Mutating an antibody Fv against a Cytobacillus YcxB-like protein

The target, a YcxB-like protein domain-containing protein from Cytobacillus, or possibly one domain of it: MELIASLTYIKVVRKIDWNVQKYEEIESEIKLFDEKIIWSEDEIDIQAVFDISFRESKKKLGTLYLHTNRGVYPFYMKDVPKHFIEQYRNLIKK

The starting antibody Fv: VH: QVQLQESGPGLVKPSQTLSLTCSFSGFPFNLRGLAIGWIRQPSGKGLEWLAHIFADDDKGYNPSLKSRLTISKDTSKNQVSLKITSVTAADTAVYFCARVDALYFSFDSWGQGTLVTVSS VL: DIQMTQSTSSLSASVGDRVTITCRASQSIHEMINWYQQKPGKAVKLLIYWNDDLQSGVPSRFSGSGSGTDYTLTISSLQQEDFATYFCQQSLQFPLTFGQGTKLEIK

In silico complex, binder last:
């Protein structure tokens, strides 16, 4: 597997501190390979991904969506993921 | 014109296997991201997703019922079938089949539904 | 599992009213929500997908909005044919789940 593109997203992590639930934002990566997309807790074959889309938000970070046979995976982002989506589009056209 | 129609037994005795067939027409069932799914509605209650199947035989099942469900297709007949084993009165419902757009997992065309009653 | 709650089981309204139906998810669903209309003896009809996109053939008086856990379906000027039961459905994760429904009745 050869890494084609990588993208930083904001992950919300639930933490239990003194029996109180808290939510923290941490940075993580989503990585495009020639046969898979991989992120910290999961992976998916490119063939199972139907599309990648991005929706901007006026109030908060924009959201990248993986549309897959297992459901839709949202990823919050600071920047428009133009390069990542372009590399995905190039990959599936081969 | 997209059309889906359910057929089923109407009445099934407890512990038997419920078999349902969805016959569909008006669209090609060979596109990526397009599936046929089953949803049920007990009388006066909400909707419950059961299963779906893609043209490449990829499948999804509701985990609460997965051990009793089998979804299958016959592409030559434009049919999708659902079996539910070991039925009880809790399986009494109207059963719908619907076309699924997996970009949004929306059920964008539905059949009229078929009532199945589980009774002694 | 993500639970979808429609806190109002029944609404009464008159033709011409602006009607809002609410749906709350047990966790953020990132606008992955669809809305359906059900009338007795009729096939269920998709109205809105992906939060605010109108399904083809659905009148423009229907609209969807919301974010995070809180979502609404709005009918801007109620017509006689709009009396029905309305369901929301989350499509973020399996199992796909529906709200319990809101029945819209003639006052």
């Amino acid at each position: 597997m050869e890494l084609i593109a990588s993208l930083t997203y904001i992950k919300v992590v639930r933490k239990i501190d003194w029996n109180v639930q808290k939510y923290e934002e941490i940075e993580s990566e989503i990585k495009l390979f020639d046969e898979k997309i991989i992120w910290s807790e999961d992976e998916i074959d490119i063939q199972a991904v139907f599309d990648i889309s991005f929706r901007e938000s006026k109030k908060k970070l924009g959201t990248l969506y993986l549309h897959t046979n297992r459901g839709v995976y949202p990823f919050y982002m600071k920047d428009v993921p133009k390069h990542f989506i372009e590399q995905y589009r190039n990959l599936i056209k081969k | 014109q997209v059309q889906l129609q359910e057929s089923g037994p109407g009445l099934v005795k407890p512990s038997q296997t419920l078999s349902l067939t969805c016959s569909f027409s008006g669209f090609p069932f060979n596109l990526r991201g397009l599936a046929i799914g089953w949803i049920r509605q007990p009388s006066g209650k909400g909707l419950e997703w059961l299963a779906h199947i893609f043209a490449d035989d990829d499948k999804g099942y509701n985990p609460s019922l997965k051990s009793r469900l089998t979804i299958s297709k016959d592409t030559s007949k434009n049919q999708v079938s659902l079996k539910i084993t070991s039925v009880t009165a809790a399986d009494t419902a109207v059963y719908f089949c619907a076309r699924v757009d997996a970009l949004y997992f929306s059920f964008d065309s539905w059949g009229q539904g078929t009532l199945v009653t589980v009774s002694s | 599992d993500i639970q979808m709650t429609q806190s109002t089981s029944s609404l009464s309204a008159s033709v011409g009213d602006r009607v809002t139906i609410t749906c709350r998810a047990s966790q953020s669903i990132h606008e992955m929500i669809n809305w359906y209309q059900q009338k007795p003896g009729k096939a269920v009809k998709l109205l809105i997908y992906w939060n605010d996109d109108l399904q083809s053939g659905v009148p423009s008086r229907f609209s969807g909005s919301g974010s995070g856990t809180d979502y609404t379906l709005t009918i801007s000027s109620l017509q006689q044919e709009d009396f029905a039961t309305y369901f929301c459905q989350q499509s973020l994760q399996f199992p796909l789940t529906f709200g319990q429904g809101t029945k819209l009745e003639i006052k």

The target site consists mostly of strand residues: F50, D51, S53, R55, Y65, H67, T68, V72, P74 and Y76. Loops supply V49, N69, R70 and G71, while I46 and Q47 are helical. Numbering is sequential along each chain and follows no antibody scheme. All structures and binding verdicts here are predictions, with no experiment behind them.

Each trial mutates the working design, meaning the best so far. At first this is the starting Fv, which cannot be placed reliably on the target.

What is your verdict on heavy-chain R32->Y, at a CDR-H1 position with no assignable contacts: a help, a hindrance, or neither? A predicted hindrance. The tyrosine variant has no reliable pose either, so contacts cannot explain the drop. The arginine stays.

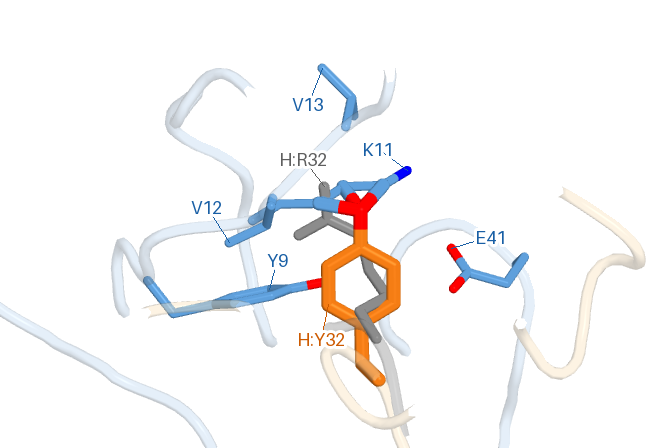
Heavy-chain R32->Y, with the old binder laid onto the new pose, shows the old side chain in gray, the new in orange, and target Y9, K11, V12, V13 and E41 in blue. Dashes in these pictures mark polar contacts in a single prediction; the description keeps to bonds found in a majority of the models.

After light-chain L92->M in CDR-L3, where the leucine's partners are likewise unknown, how well is the Fv expected to bind? Probably about as well as before. Methionine only grazes target V72 and P74, apparently too lightly to matter, and is not kept.

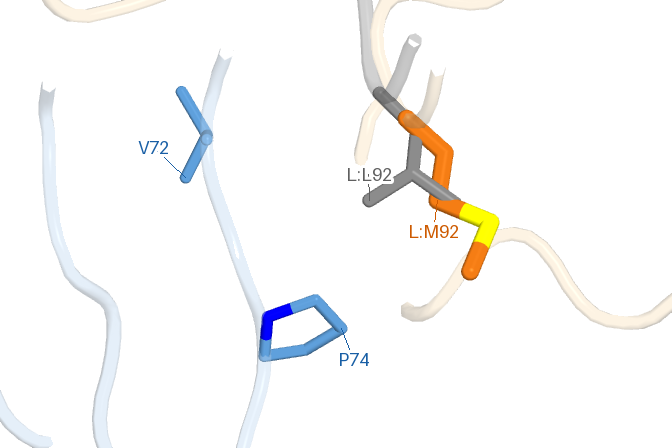
Light-chain L92->M is shown with target V72 and P74.

What's the verdict on heavy-chain G33->Y, which replaces a CDR-H1 glycine in the still unplaced Fv? Favourable: predicted binding improves. The tyrosine rests against target F50, and its ring probably gives that hydrophobic side chain a surface that glycine cannot offer. The mutation enters the working design.

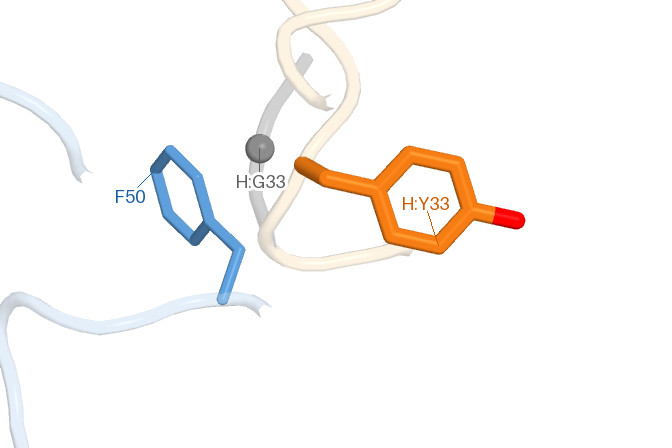
Heavy-chain G33->Y is shown with target F50.

Light-chain L92 now lies against target P74. Would L92->K be considered an affinity-maturing change? No, predicted affinity stays flat, and leucine remains. Lysine still meets P74, presumably through its hydrocarbon stem. Elsewhere, new packing on target H67, V72 and P74 may offset a lost contact with F50 and a lost salt bridge to R55.

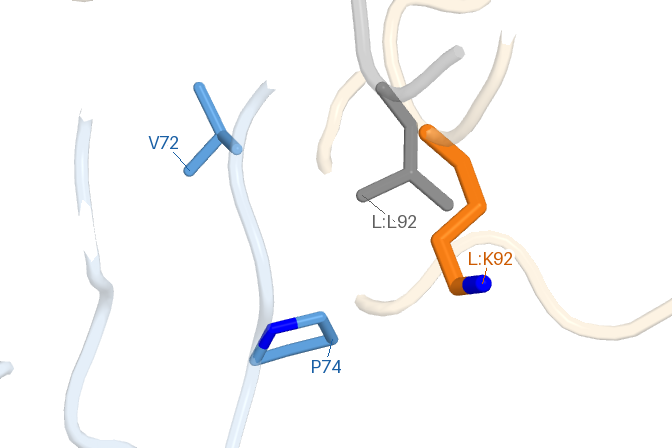
Light-chain L92->K appears beside target V72 and P74.

Heavy-chain Y33 leans on target F50. Is Y33->D a help, a hindrance, or neither? A large hindrance in the prediction, so tyrosine stays. The Fv no longer has a dependable pose. Aspartate is short and charged, and like glycine it probably cannot cover a phenyl ring.

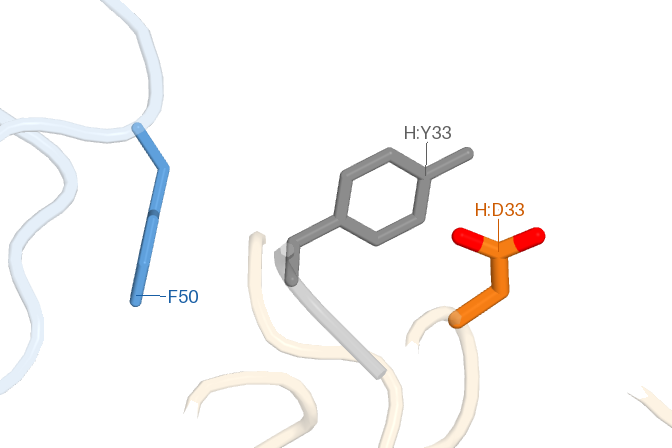
Heavy-chain Y33->D is laid onto the earlier design's pose beside target F50.

Light-chain E31, in CDR-L1, forms a salt bridge with target R55. After E31->D, how well does the Fv bind? About as well as before, the prediction suggests, and glutamate is retained. Aspartate, one carbon shorter, only brushes target R55 and Y65. Either this bridge contributes little, or a nearby negative charge is enough.

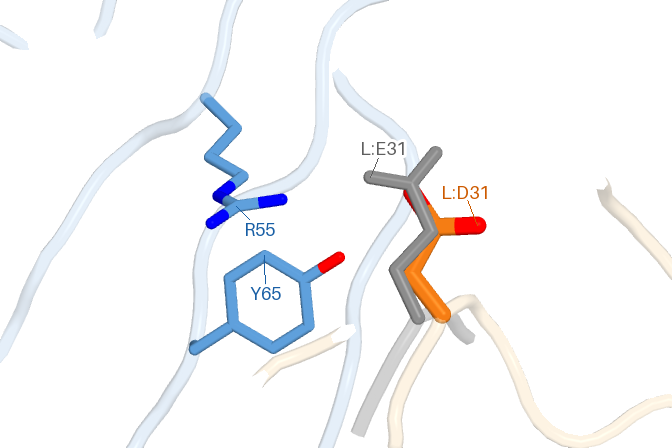
Light-chain E31->D is shown with target R55 and Y65.

What's the verdict on heavy-chain F54->S, at a CDR-H2 residue that sits against target F50? Unfavourable, with much weaker predicted binding. No trustworthy pose remains. Small, polar serine probably leaves a gap in the hydrophobic surface around target F50, and the working design keeps phenylalanine.

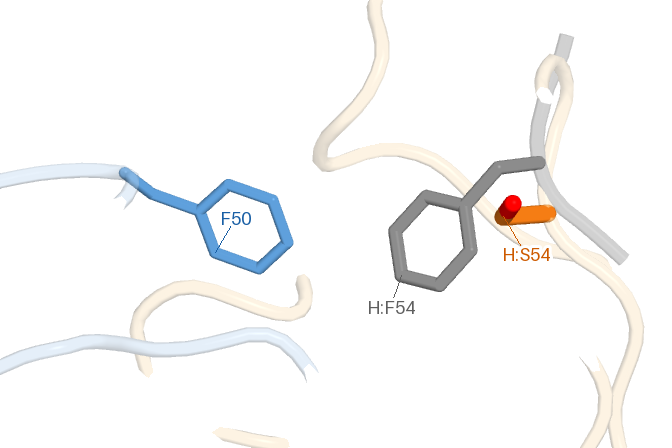
Heavy-chain F54->S appears beside target F50.

Heavy-chain F105, in CDR-H3, rests on target N69 and G71. Would F105->W count as affinity maturation? Yes, predicted affinity rises. Tryptophan keeps both contacts and adds a hydrogen bond to the backbone of target T68. The likely advantage is that an indole can lie against the loop while offering an NH donor, which a phenyl ring lacks. This mutation is carried forward.

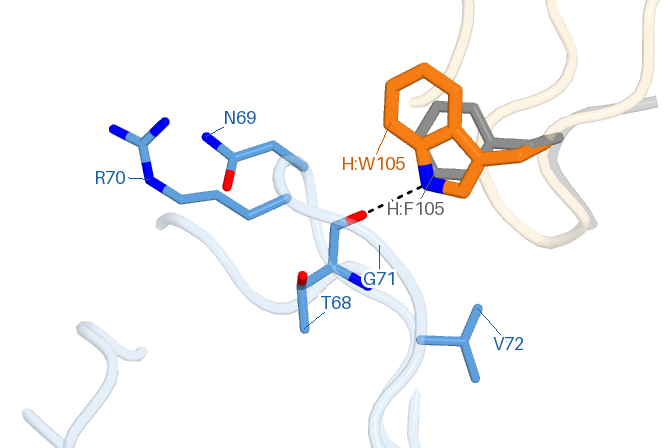
Heavy-chain F105->W is shown with target T68 through V72.

Light-chain H30, in CDR-L1, packs against target P74 and Y76, hydrogen-bonds to Y76, and bonds through its backbone to Y65. Does H30->T help, hinder, or do neither? It hinders predicted binding, so histidine stays. Threonine preserves the packing and the backbone bond but loses the bond to Y76. Light-chain L92 also loses a backbone hydrogen bond with target V72. Together these losses seem to outweigh a new contact between light-chain W50 and target H67.

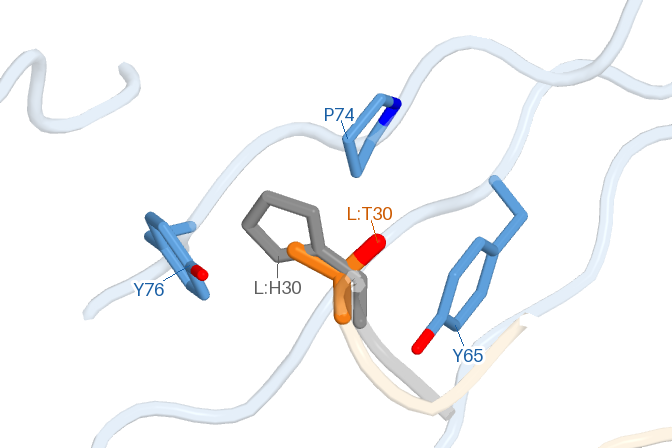
Light-chain H30->T appears with target Y65, P74 and Y76.

Heavy-chain W105 covers target N69 and G71 and bonds to the T68 backbone. After W105->S, how well is the Fv expected to bind? Probably far less well than before. Serine makes no lasting contact with the target. Although it can donate a hydrogen bond, it seems too short to reach the loop that both aromatic residues cover. Tryptophan is retained.

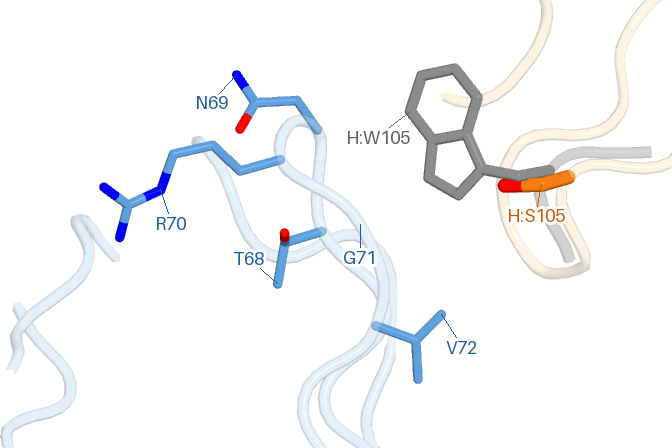
Heavy-chain W105->S is shown with target T68 through V72.

What's the verdict on heavy-chain A102->I, where the CDR-H3 alanine touches target F50? Strongly unfavourable: predicted binding is much weaker, and alanine stays. The variant cannot be placed with confidence. A plausible reading is that the space fits a methyl group but not a branched side chain.

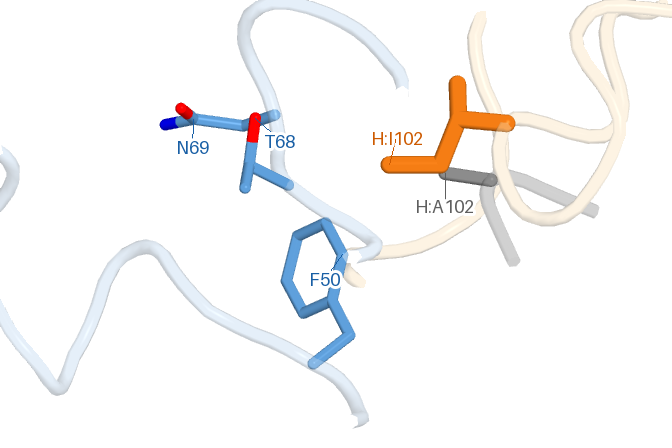
Heavy-chain A102->I appears with target F50, T68 and N69.

Would heavy-chain A102->M, at that same contact with target F50, mature affinity? No, it sharply erodes predicted affinity and is set aside. Again the pose is uncertain. Methionine is flexible and unbranched, so the two trials together suggest that size, more than branching, is the problem.

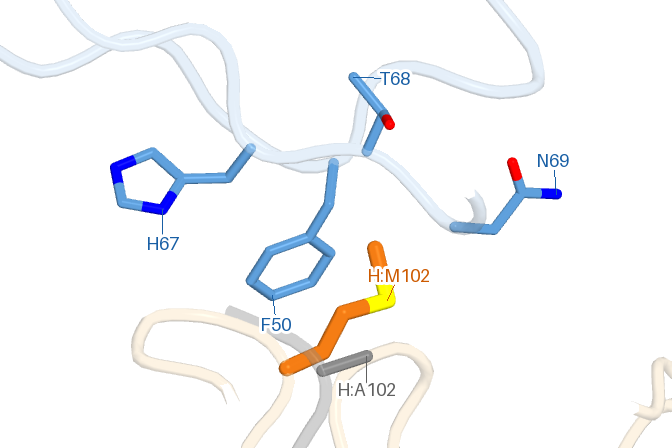
Heavy-chain A102->M is shown with target F50, H67, T68 and N69.

Light-chain S91, in CDR-L3, just brushes target V72. Is S91->T a help, a hindrance, or neither? Neither, really, by the prediction, so serine remains. Threonine has no steady target partner. Nearby, heavy-chain L103 shifts its packing from target F50 to H67, light-chain W50 shifts from target R55 to H67 and V72, and heavy-chain W105 loses its bond to target T68. The gains and losses may cancel.

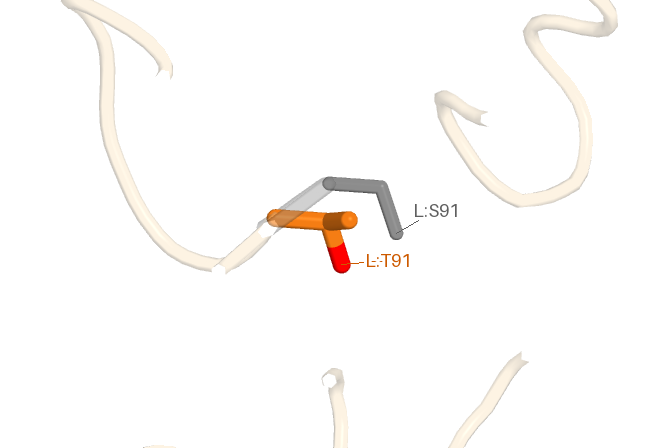
Light-chain S91->T is shown with no target residue close enough to draw.

Light-chain W50, in CDR-L2, lies against target R55 and Y65, and its backbone hydrogen-bonds to R55. After W50->E, how well is the Fv predicted to bind? Probably much less well, and tryptophan stays. Glutamate forms a salt bridge with R55 but gives up the packing and the backbone bond. One more charge pair apparently cannot replace a broad ring laid across two side chains.

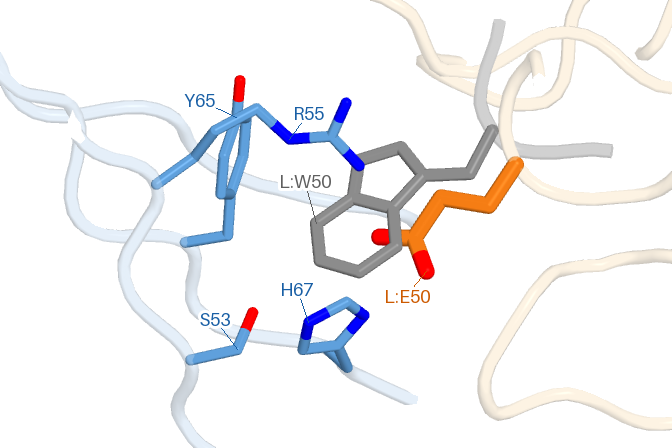
Light-chain W50->E appears with target S53, R55, Y65 and H67.

What's the verdict on light-chain S91->G, at the serine that skims target V72? Very favourable: predicted binding improves greatly. Glycine itself hardly meets V72, but heavy-chain L103 and Y104 both gain packing on target H67. The effect therefore looks indirect, with the missing side chain or the freer backbone perhaps letting CDR-H3 settle. Since the larger threonine is neutral, size alone is an incomplete explanation. Glycine joins the working design.

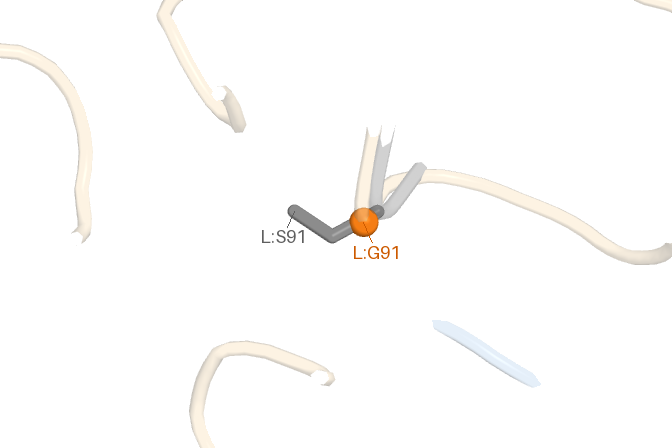
Light-chain S91->G is shown with no target residue close enough to draw.

Heavy-chain R32 now hydrogen-bonds to the backbone of target Q47 and V49 and packs against F50. Would R32->V be an affinity-maturing change? No, it lowers predicted affinity, and arginine is kept. Valine still meets F50, but its side chain has no donors for backbone carbonyls, which probably accounts for the loss.

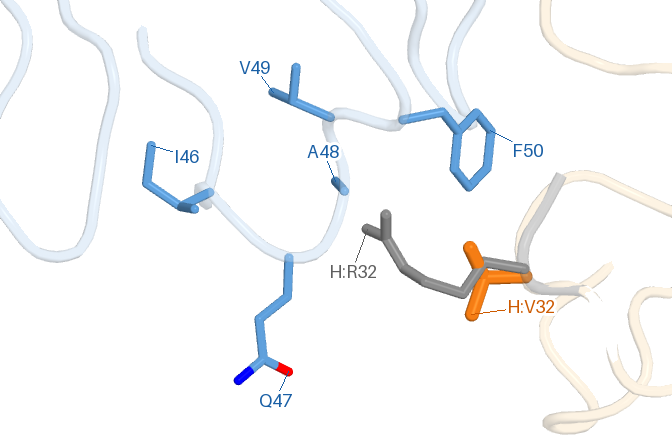
Heavy-chain R32->V appears with target I46 through F50.

Heavy-chain F54 now contacts both F50 and N69 of the target. Does F54->I help, hinder, or do neither? Neither, as far as the prediction goes, so phenylalanine stays. Isoleucine touches both only lightly, and heavy-chain D58 loses its hydrogen bond to target N69. The thinner contacts do not explain the tie, though comparison with serine suggests that hydrophobic bulk matters more here than a ring.

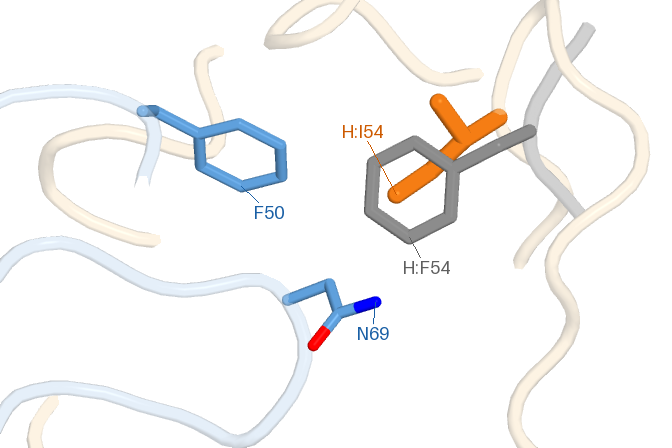
Heavy-chain F54->I is shown with target F50 and N69.

After heavy-chain R32->T, which replaces the arginine spanning target Q47, V49 and F50, how well is the Fv expected to bind? Probably far less well, so arginine remains. Threonine keeps the F50 contact but makes neither hydrogen bond. Its hydroxyl likely falls short of the target backbone and suits the phenyl ring less than valine's methyl does.

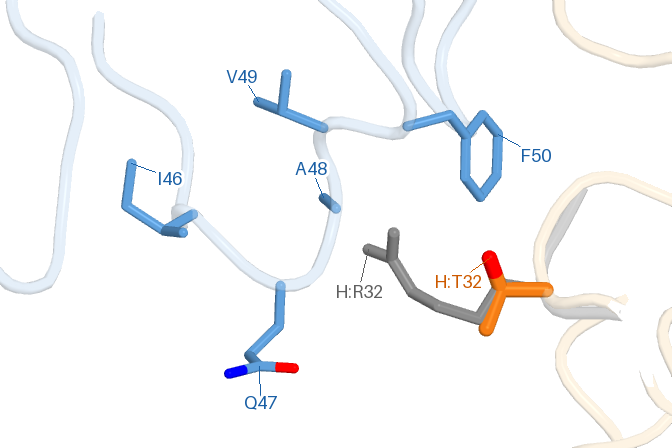
Heavy-chain R32->T appears with target I46 through F50.

The best design carries heavy-chain G33->Y and F105->W with light-chain S91->G. It has a confidently modelled interface and is predicted to bind far better than the start.

Its sequence: VH: QVQLQESGPGLVKPSQTLSLTCSFSGFPFNLRYLAIGWIRQPSGKGLEWLAHIFADDDKGYNPSLKSRLTISKDTSKNQVSLKITSVTAADTAVYFCARVDALYWSFDSWGQGTLVTVSS VL: DIQMTQSTSSLSASVGDRVTITCRASQSIHEMINWYQQKPGKAVKLLIYWNDDLQSGVPSRFSGSGSGTDYTLTISSLQQEDFATYFCQQGLQFPLTFGQGTKLEIK

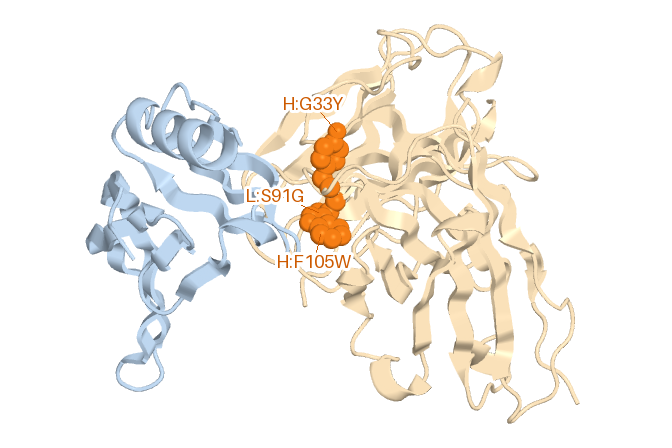
The whole final complex shows the target in pale blue, the binder in pale orange, and the side chains that differ from the start as orange spheres.

The predictions favour a close hydrophobic fit around target F50, built from heavy-chain residues: tyrosine at 33, phenylalanine or isoleucine at 54, and a small alanine at 102. They also favour side chains that both pack and reach the target backbone, namely heavy-chain R32 at target Q47 and V49, and heavy-chain W105 at target T68.

On the light-chain side, they favour H30 for its hydrogen bond to target Y76, and W50 across target R55 and Y65. Light-chain E31, D52 and D53 form modelled salt bridges with R55, though the last two are untested. Glycine is preferred at light-chain 91, where it accompanies fuller CDR-H3 packing on target H67. Light-chain 31 tolerates aspartate, and 92 tolerates methionine or lysine.

The predictions argue against extra bulk at heavy-chain 102, small polar residues at heavy-chain 33, 54 or 105, giving up the hydrogen bonds of heavy-chain R32 or light-chain H30, and trading the ring of light-chain W50 for a negative charge.